Client: A glutamate sits among hydrophobic residues on a helix of my target, the uncharacterized protein y4jC from Sinorhizobium fredii.

The target is: MIGPSRGLRIMVATQPVDFRRGMNGLVALVGSALLADPYCGDIFVFRAKRCDRLRCIYWDGSGMILSTKWLESGKFIFPPVKDGALHMSPEEFSLLVAGLDWTRVKRKPVKRPTKVA

My starting binder, a nanobody, is: QVQLVESGGGLVQPGGSLRLSCAASGFTFTSGDFFVMGWFRQAPGQGLEAVAAISLSDGSTYYADSVKGRFTISRDNSKNTLYLQMNSLRAEDTAVYYCAALRFRPGLFLQGFSYWGQGTLVTVSS

Co-folded model of the target and the binder:
């Protein structure tokens, strides 16, 4: 993972998922619900009905990894429930996983380099 | 060992400006070791609020609605320093401002922002 990569891609399933599903169930949901390749190396994020629980799965080149986080206090501020899935920037995701309110911070579009005299 | 040291806080009148600095040591902005840096603030009796963030990989910037158009996050790679230019300051901007850094790696990305400065106080008052 060294070199000029395009950065990390994160997909969030906005509908709650029953976390009694194991890793195989979440991998299947990446294909069926997110219409994505679970082995592509992107991070796929699932939420529970409880707003203090979050799970991620991703392929690291040698295996599928399931990571789980819950907050001892507070709640994750998930994106609004919409038509399934949404891409999230690493910066937005970092605030989300910290339990902070990212919905009050707006992404500034990256402009092309502007030092053309 | 990673250290972040904020400076530039102080007392300013409404409508005034301040520039905060965050000097980083123990890593360089160009090494690829850290992915995101940001400014956070905590007003008295309030929770921690994200103010602005910048991706160290591509320079993308992010702002809270409450500061958009008034604050600018930037960095100087040669000085290994993060900045927050705060213009048109208001009383509600009064807070302790913190610089933070996130090392975003597979397997560790759920840890959140792991490195924090000690904070610098900004007071906006007539």

Consultant: The binder's CDR2 loop meets that residue, Glu91, while CDR3 covers a hydrophobic patch around target Phe93. Numbering is sequential along each chain, with no antibody scheme. All structures and binding outcomes here are computed predictions, not measurements. Each candidate is compared with its parent, the best design so far.

Client: Binder Leu110, in CDR3, touches target Cys56, Ser67, Phe93 and Val97, and its backbone hydrogen-bonds to Lys69. What does p.Leu110Pro do?

Consultant: It is predicted to impair binding, and no reliable pose emerges. Proline may restrict how the loop fits this patch.

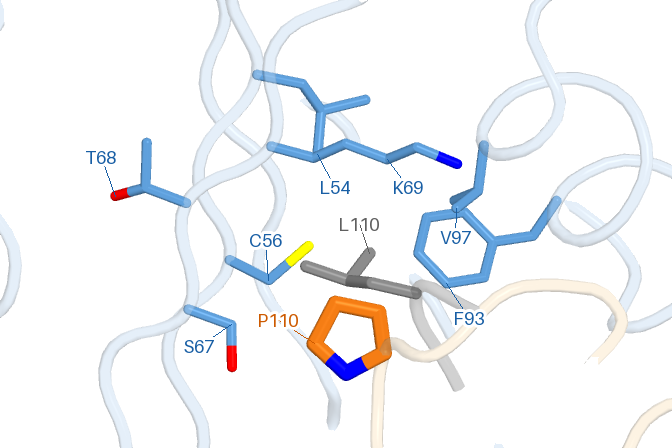
The p.Leu110Pro site, with the old side chain gray, the new one orange, and target residues including Cys56, Lys69 and Phe93 blue. Each close-up shows one of several predicted models, with close polar atoms joined by dashes; the description keeps to bonds found in a majority of the models.

Client: And p.Pro106Leu/p.Leu110Ile? Binder Pro106 rests against target Tyr58.

Consultant: Predicted affinity is lower, with the placement uncertain. Losing proline's rigidity or moving leucine's branch point could each disturb CDR3.

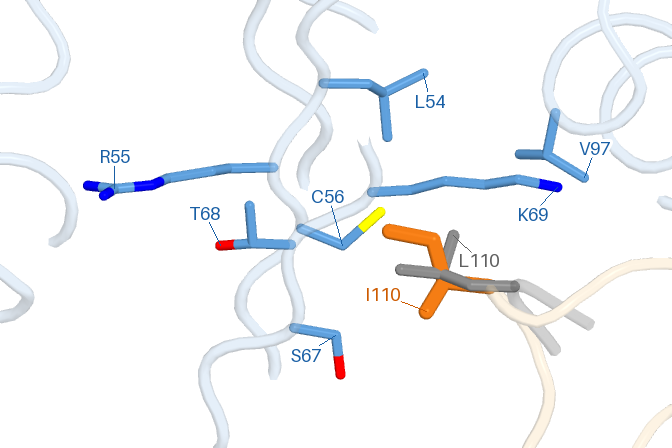
The p.Leu110Ile site with target Cys56, Ser67, Lys69 and Val97.

Client: What about p.Leu110Ser at that patch?

Consultant: It gives a poorer predicted binder without a dependable pose. Small, polar serine probably cannot replace leucine's hydrophobic surface.

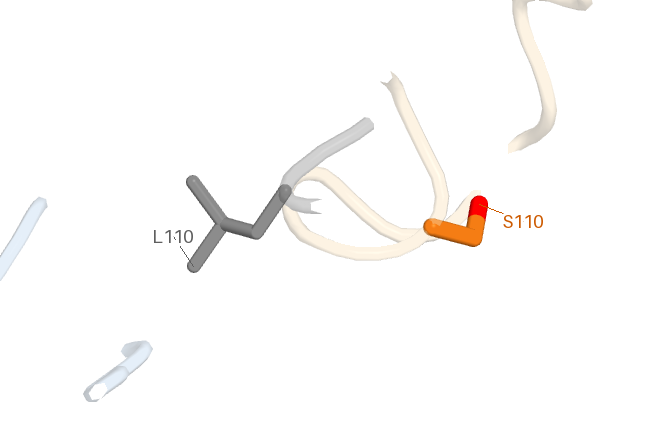
The p.Leu110Ser site, old binder overlaid on the new pose, with no target residue close enough to draw.

Client: In CDR1, Phe35 lies against target Pro90. How does p.Phe35Tyr fare?

Consultant: Predicted affinity is about unchanged, so the parent stays. Tyrosine keeps the Pro90 contact. In a shifted pose, binder Asp58 gains a salt bridge to target Arg107 while some hydrophobic contacts disappear, perhaps an even trade.

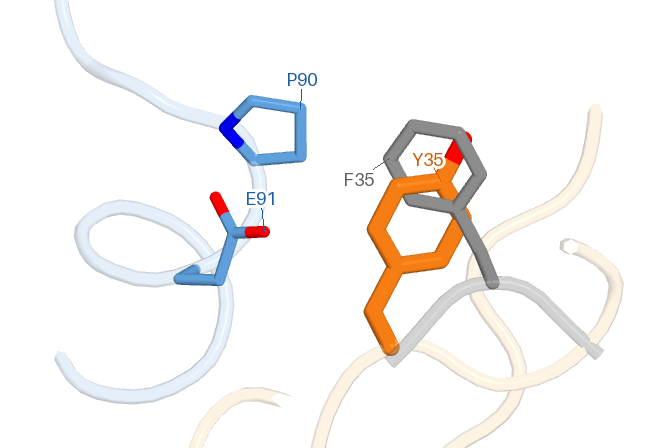
The p.Phe35Tyr site with target Pro90 and Glu91.

Client: CDR3's Gly112 only grazes target Val97. What of p.Leu110Ile/p.Gly112Ile?

Consultant: The pair is predicted to be harmful. No trustworthy pose explains why, and the two effects cannot be separated.

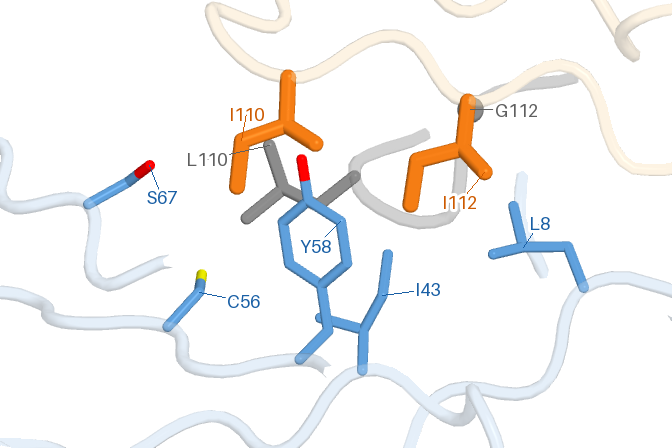
The p.Leu110Ile/p.Gly112Ile sites, old binder overlaid on the new pose, with target Ile43, Cys56 and Tyr58.

Client: And p.Leu110Asp/p.Phe113Arg, where binder Phe113 contacts target Ser94?

Consultant: This is predicted to impair binding, leaving the pose unresolved. Burying charges against a largely nonpolar surface is probably costly.

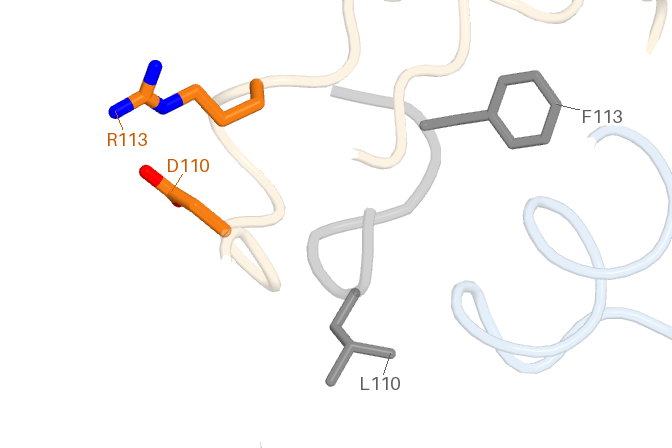
The p.Leu110Asp/p.Phe113Arg sites, old binder overlaid on the new pose, with no target residue within drawing range.

Client: Back beside target Pro90, what does p.Phe35Ile do?

Consultant: It is predicted to improve binding, and this candidate becomes the parent. Isoleucine touches both Pro90 and Glu91. As the pose shifts, binder Thr61 gains a backbone hydrogen bond with target Lys106, while binder Ser55 loses its bond to Glu91. The benefit may come from this overall reseating.

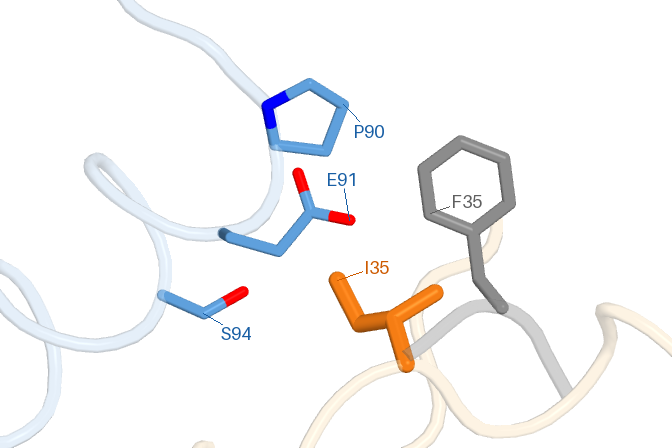
The p.Phe35Ile site with target Pro90, Glu91 and Ser94.

Client: CDR2's Ala53 brushes target Leu95, and CDR3's Phe104 nestles among target Leu8, Ile10, Pro90 and Phe93. What about p.Ala53Trp/p.Phe104Tyr?

Consultant: Predicted affinity is far lower, with no credible pose. Tryptophan may crowd the interface, or tyrosine's hydroxyl may suit the nonpolar pocket badly.

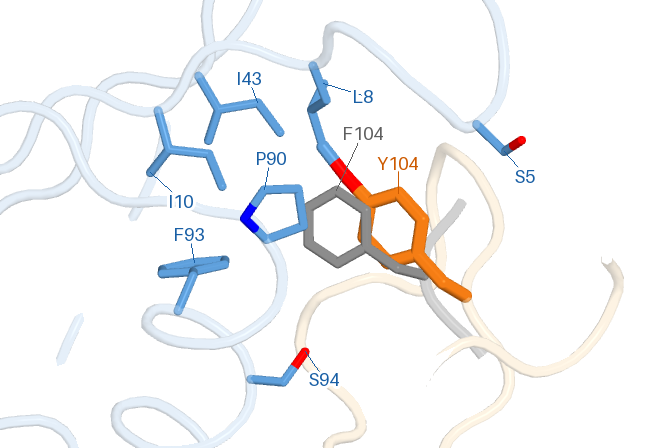
The p.Phe104Tyr site with target Leu8, Ile10, Pro90 and Phe93.

Client: Binder Ser55 now just skims Glu91, while Leu110 still covers the Phe93 patch. How does p.Ser55Asn/p.Leu110Pro fare?

Consultant: It is predicted to be harmless but no advance, so the parent stays. The pose is different: Asn55 has no stable contact, and Pro110 meets target Ile43, Cys56, Tyr58 and Phe93. That rearrangement may be why proline is tolerated here.

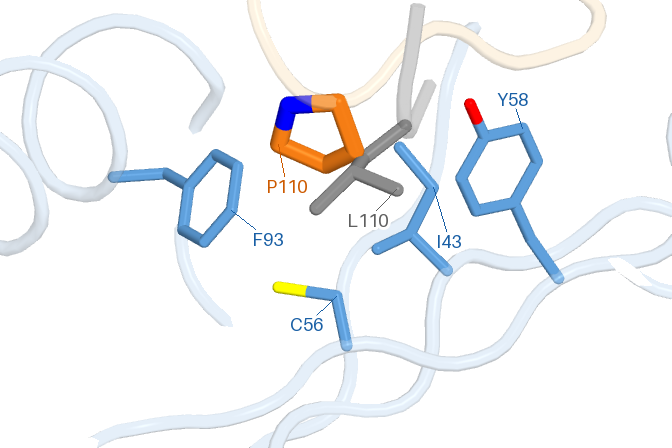
The p.Leu110Pro site, old binder overlaid on the new pose, with target Ile43, Cys56, Tyr58 and Phe93.

Client: In the parent, Phe109 covers those same target residues, and Asp58 hardly reaches target Lys108. What of p.Asp58Ser/p.Phe109Ser?

Consultant: That is a poorer predicted binder, with no settled pose. Lost aromatic packing is a plausible cause, though neither mutation is isolated.

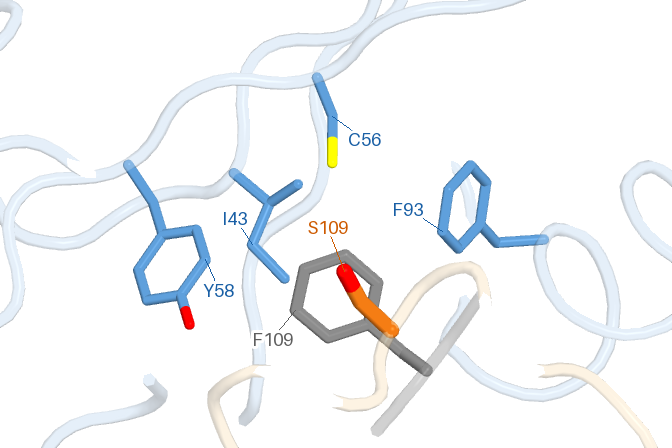
The p.Phe109Ser site with target Ile43, Cys56, Tyr58 and Phe93.

Client: Binder Ile35 touches Pro90 and Glu91, whereas CDR3's Arg105 has no consistent partner. And p.Ile35Phe/p.Arg105Ser?

Consultant: Predicted affinity is slightly lower. The pose shifts, placing Phe35 against target Gly3 and Pro4, with Ser105 grazing target Ile2. Contacts are both gained and lost elsewhere, so no single cause stands out.

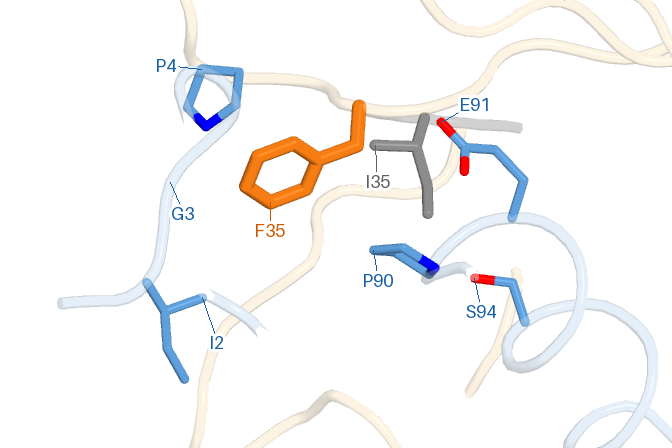
The p.Ile35Phe site with target Gly3, Pro4, Pro90 and Glu91.

Client: CDR3's Arg103 also lacks a lasting contact, and Gly112 scarcely reaches target Lys69 and Val97. What does p.Arg103Gly/p.Gly112Ile do?

Consultant: It gives a far better predicted binder, the new parent. Ile112 packs against Lys69 and Val97, Gly103 brushes target Ser94, and a shifted pose restores Ser55's hydrogen bond to Glu91. Isoleucine may fill a gap while glycine lets the loop settle. The credit belongs to the pair, especially as Ile112 also appears in an earlier, poorer candidate.

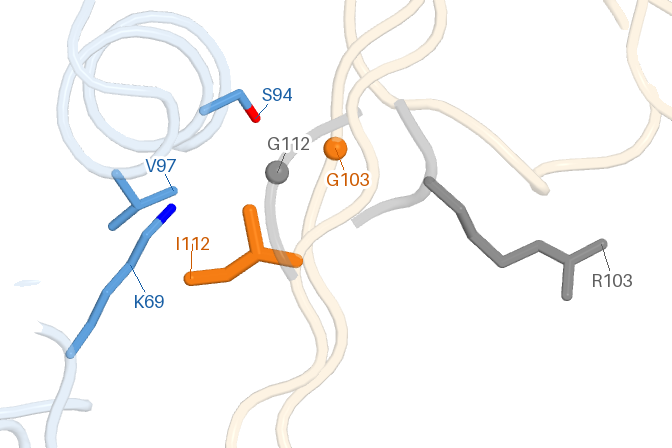
The p.Arg103Gly/p.Gly112Ile sites with target Lys69, Ser94 and Val97.

Client: Binder Phe104 now contacts target Leu8, Ile10, Ile43, Pro90, Phe93 and Ser94. What about p.Phe104Val?

Consultant: Predicted affinity is much the same, and the parent stays. Valine retains only Phe93, suggesting that this pocket need not be completely filled.

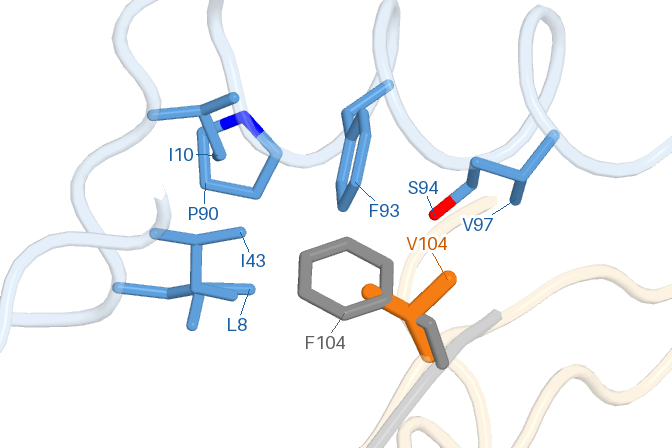
The p.Phe104Val site with target Leu8, Ile10, Ile43 and Phe93.

Client: CDR1's Val36 leans on Glu91. How does p.Val36His fare?

Consultant: It is predicted to impair binding severely, and no reliable pose remains. The larger, polar ring may not fit against the helix.

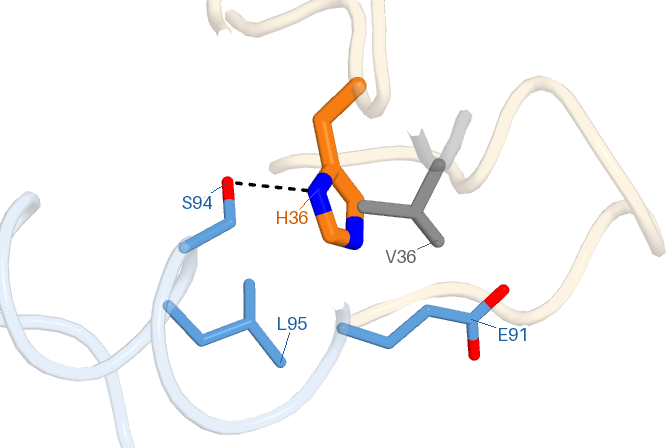
The p.Val36His site with target Glu91, Ser94 and Leu95.

Client: CDR2's Tyr62 lies along target Glu91, Val105, Lys106 and Arg107. What of p.Tyr62Asp/p.Phe104Lys, which also changes the pocket residue?

Consultant: This is a far poorer predicted binder, of uncertain placement. Aspartate could repel Glu91, and lysine would bring charge into a nonpolar pocket; either might be responsible.

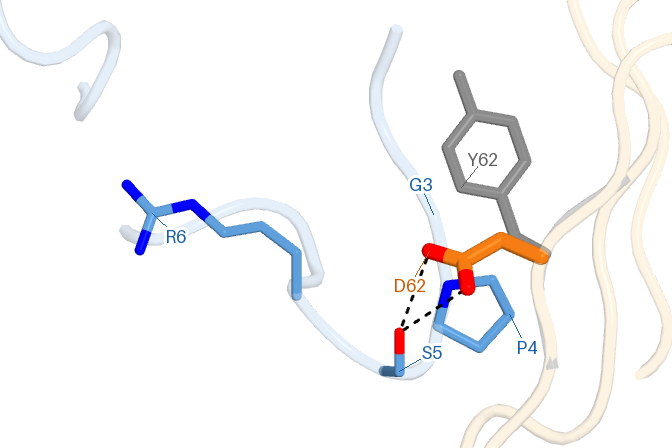
The p.Tyr62Asp site, old binder overlaid on the new pose, with target Gly3, Pro4, Ser5 and Arg6.

Client: With binder Ile35 still against Pro90 and Glu91, what does p.Ile35Phe do alone?

Consultant: Predicted affinity is slightly higher, and the mutation is carried forward. The ring keeps both contacts and adds target Met1 and Leu8. Since isoleucine is favored in the starting design, the preference here seems to depend on CDR3 and the resulting pose.

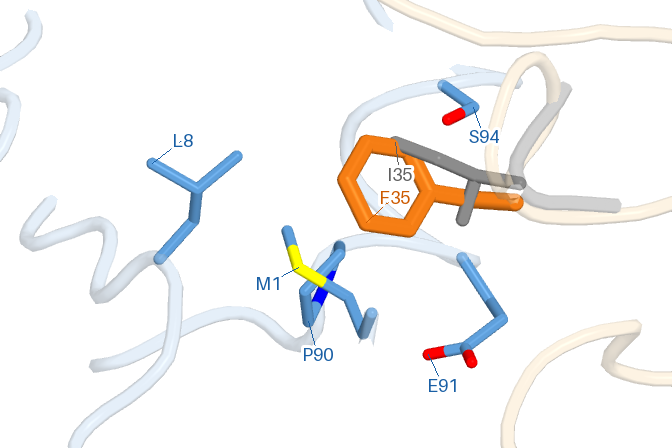
The p.Ile35Phe site with target Met1, Leu8, Pro90 and Glu91.

Client: And p.Tyr62Gln? That tyrosine currently touches target Val105, Lys106 and Arg107.

Consultant: It is predicted to be harmful. Glutamine contacts target Trp102 instead, and binder Ser60 loses its hydrogen bond to Arg107. New bonds from framework Gln46 and Leu48 apparently cannot make up for that and the lost ring packing.

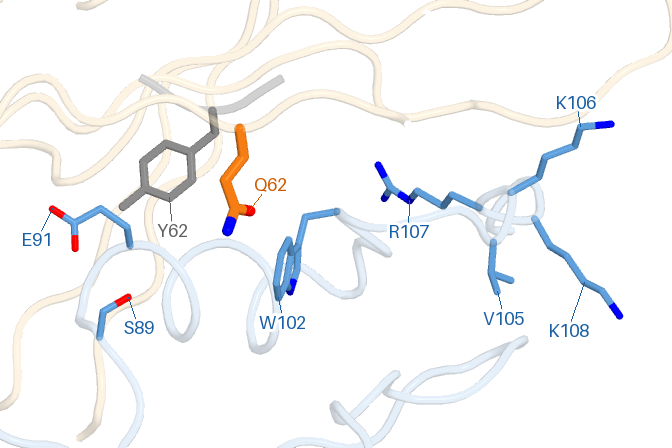
The p.Tyr62Gln site with target Trp102, Val105, Lys106 and Arg107.

Client: Binder Ser55 and Ser57 both hydrogen-bond to Glu91. What about p.Ser55Asp/p.Ser57Arg?

Consultant: Predicted affinity is far lower, with no dependable pose. Aspartate probably repels the glutamate, and arginine, though oppositely charged, may be too long to replace serine.

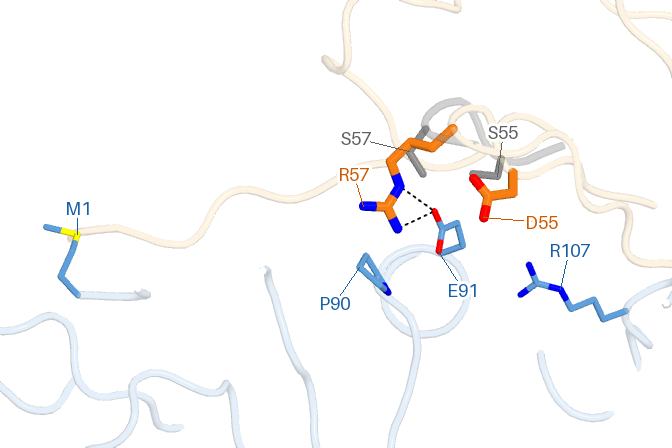
The p.Ser55Asp/p.Ser57Arg sites with target Met1, Pro90, Glu91 and Arg107.

Client: Which design comes out best overall?

Consultant: The one carrying p.Arg103Gly/p.Gly112Ile, with position 35 back to phenylalanine. It is a far better predicted binder than the start, and its interface is modelled with confidence.

Its sequence is: QVQLVESGGGLVQPGGSLRLSCAASGFTFTSGDFFVMGWFRQAPGQGLEAVAAISLSDGSTYYADSVKGRFTISRDNSKNTLYLQMNSLRAEDTAVYYCAALGFRPGLFLQIFSYWGQGTLVTVSS

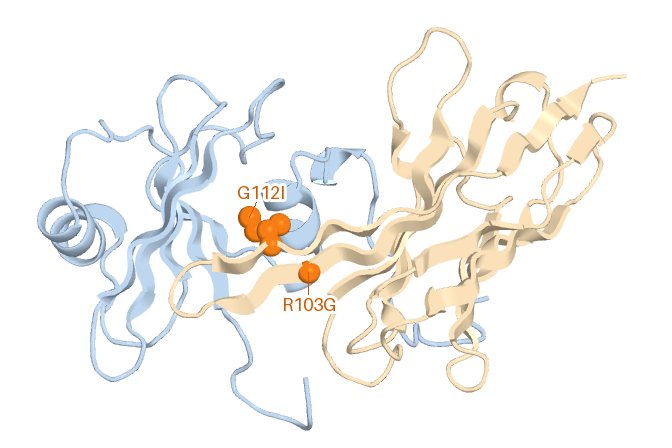
The final complex, target pale blue and binder pale orange, with the changes from p.Arg103Gly/p.Gly112Ile as orange spheres.

Client: So what does this target want from a binder?

Consultant: The predictions favor a hydrophobic CDR3: Leu110 against target Cys56 and Phe93, Ile112 against Lys69 and Val97 in combination with Gly103, and a nonpolar residue at 104, where valine also serves. The loop's backbone supplies hydrogen bonds to target Tyr58 and Ser67.

Around target Glu91, they favor small hydrogen-bond donors at binder positions 55 and 57, compact valine at 36, and a hydrophobic residue at 35 chosen to suit the pose. Along target residues 105 to 108, they favor the binder's aromatic Tyr62, flanked by backbone hydrogen bonds from Thr61 and Tyr63.

They disfavor serine at 110, histidine at 36 and glutamine at 62. Paired mutations also suggest, less certainly, avoiding charge on CDR3's hydrophobic face, bulk at 53, loss of Phe109, and new acidic residues near Glu91.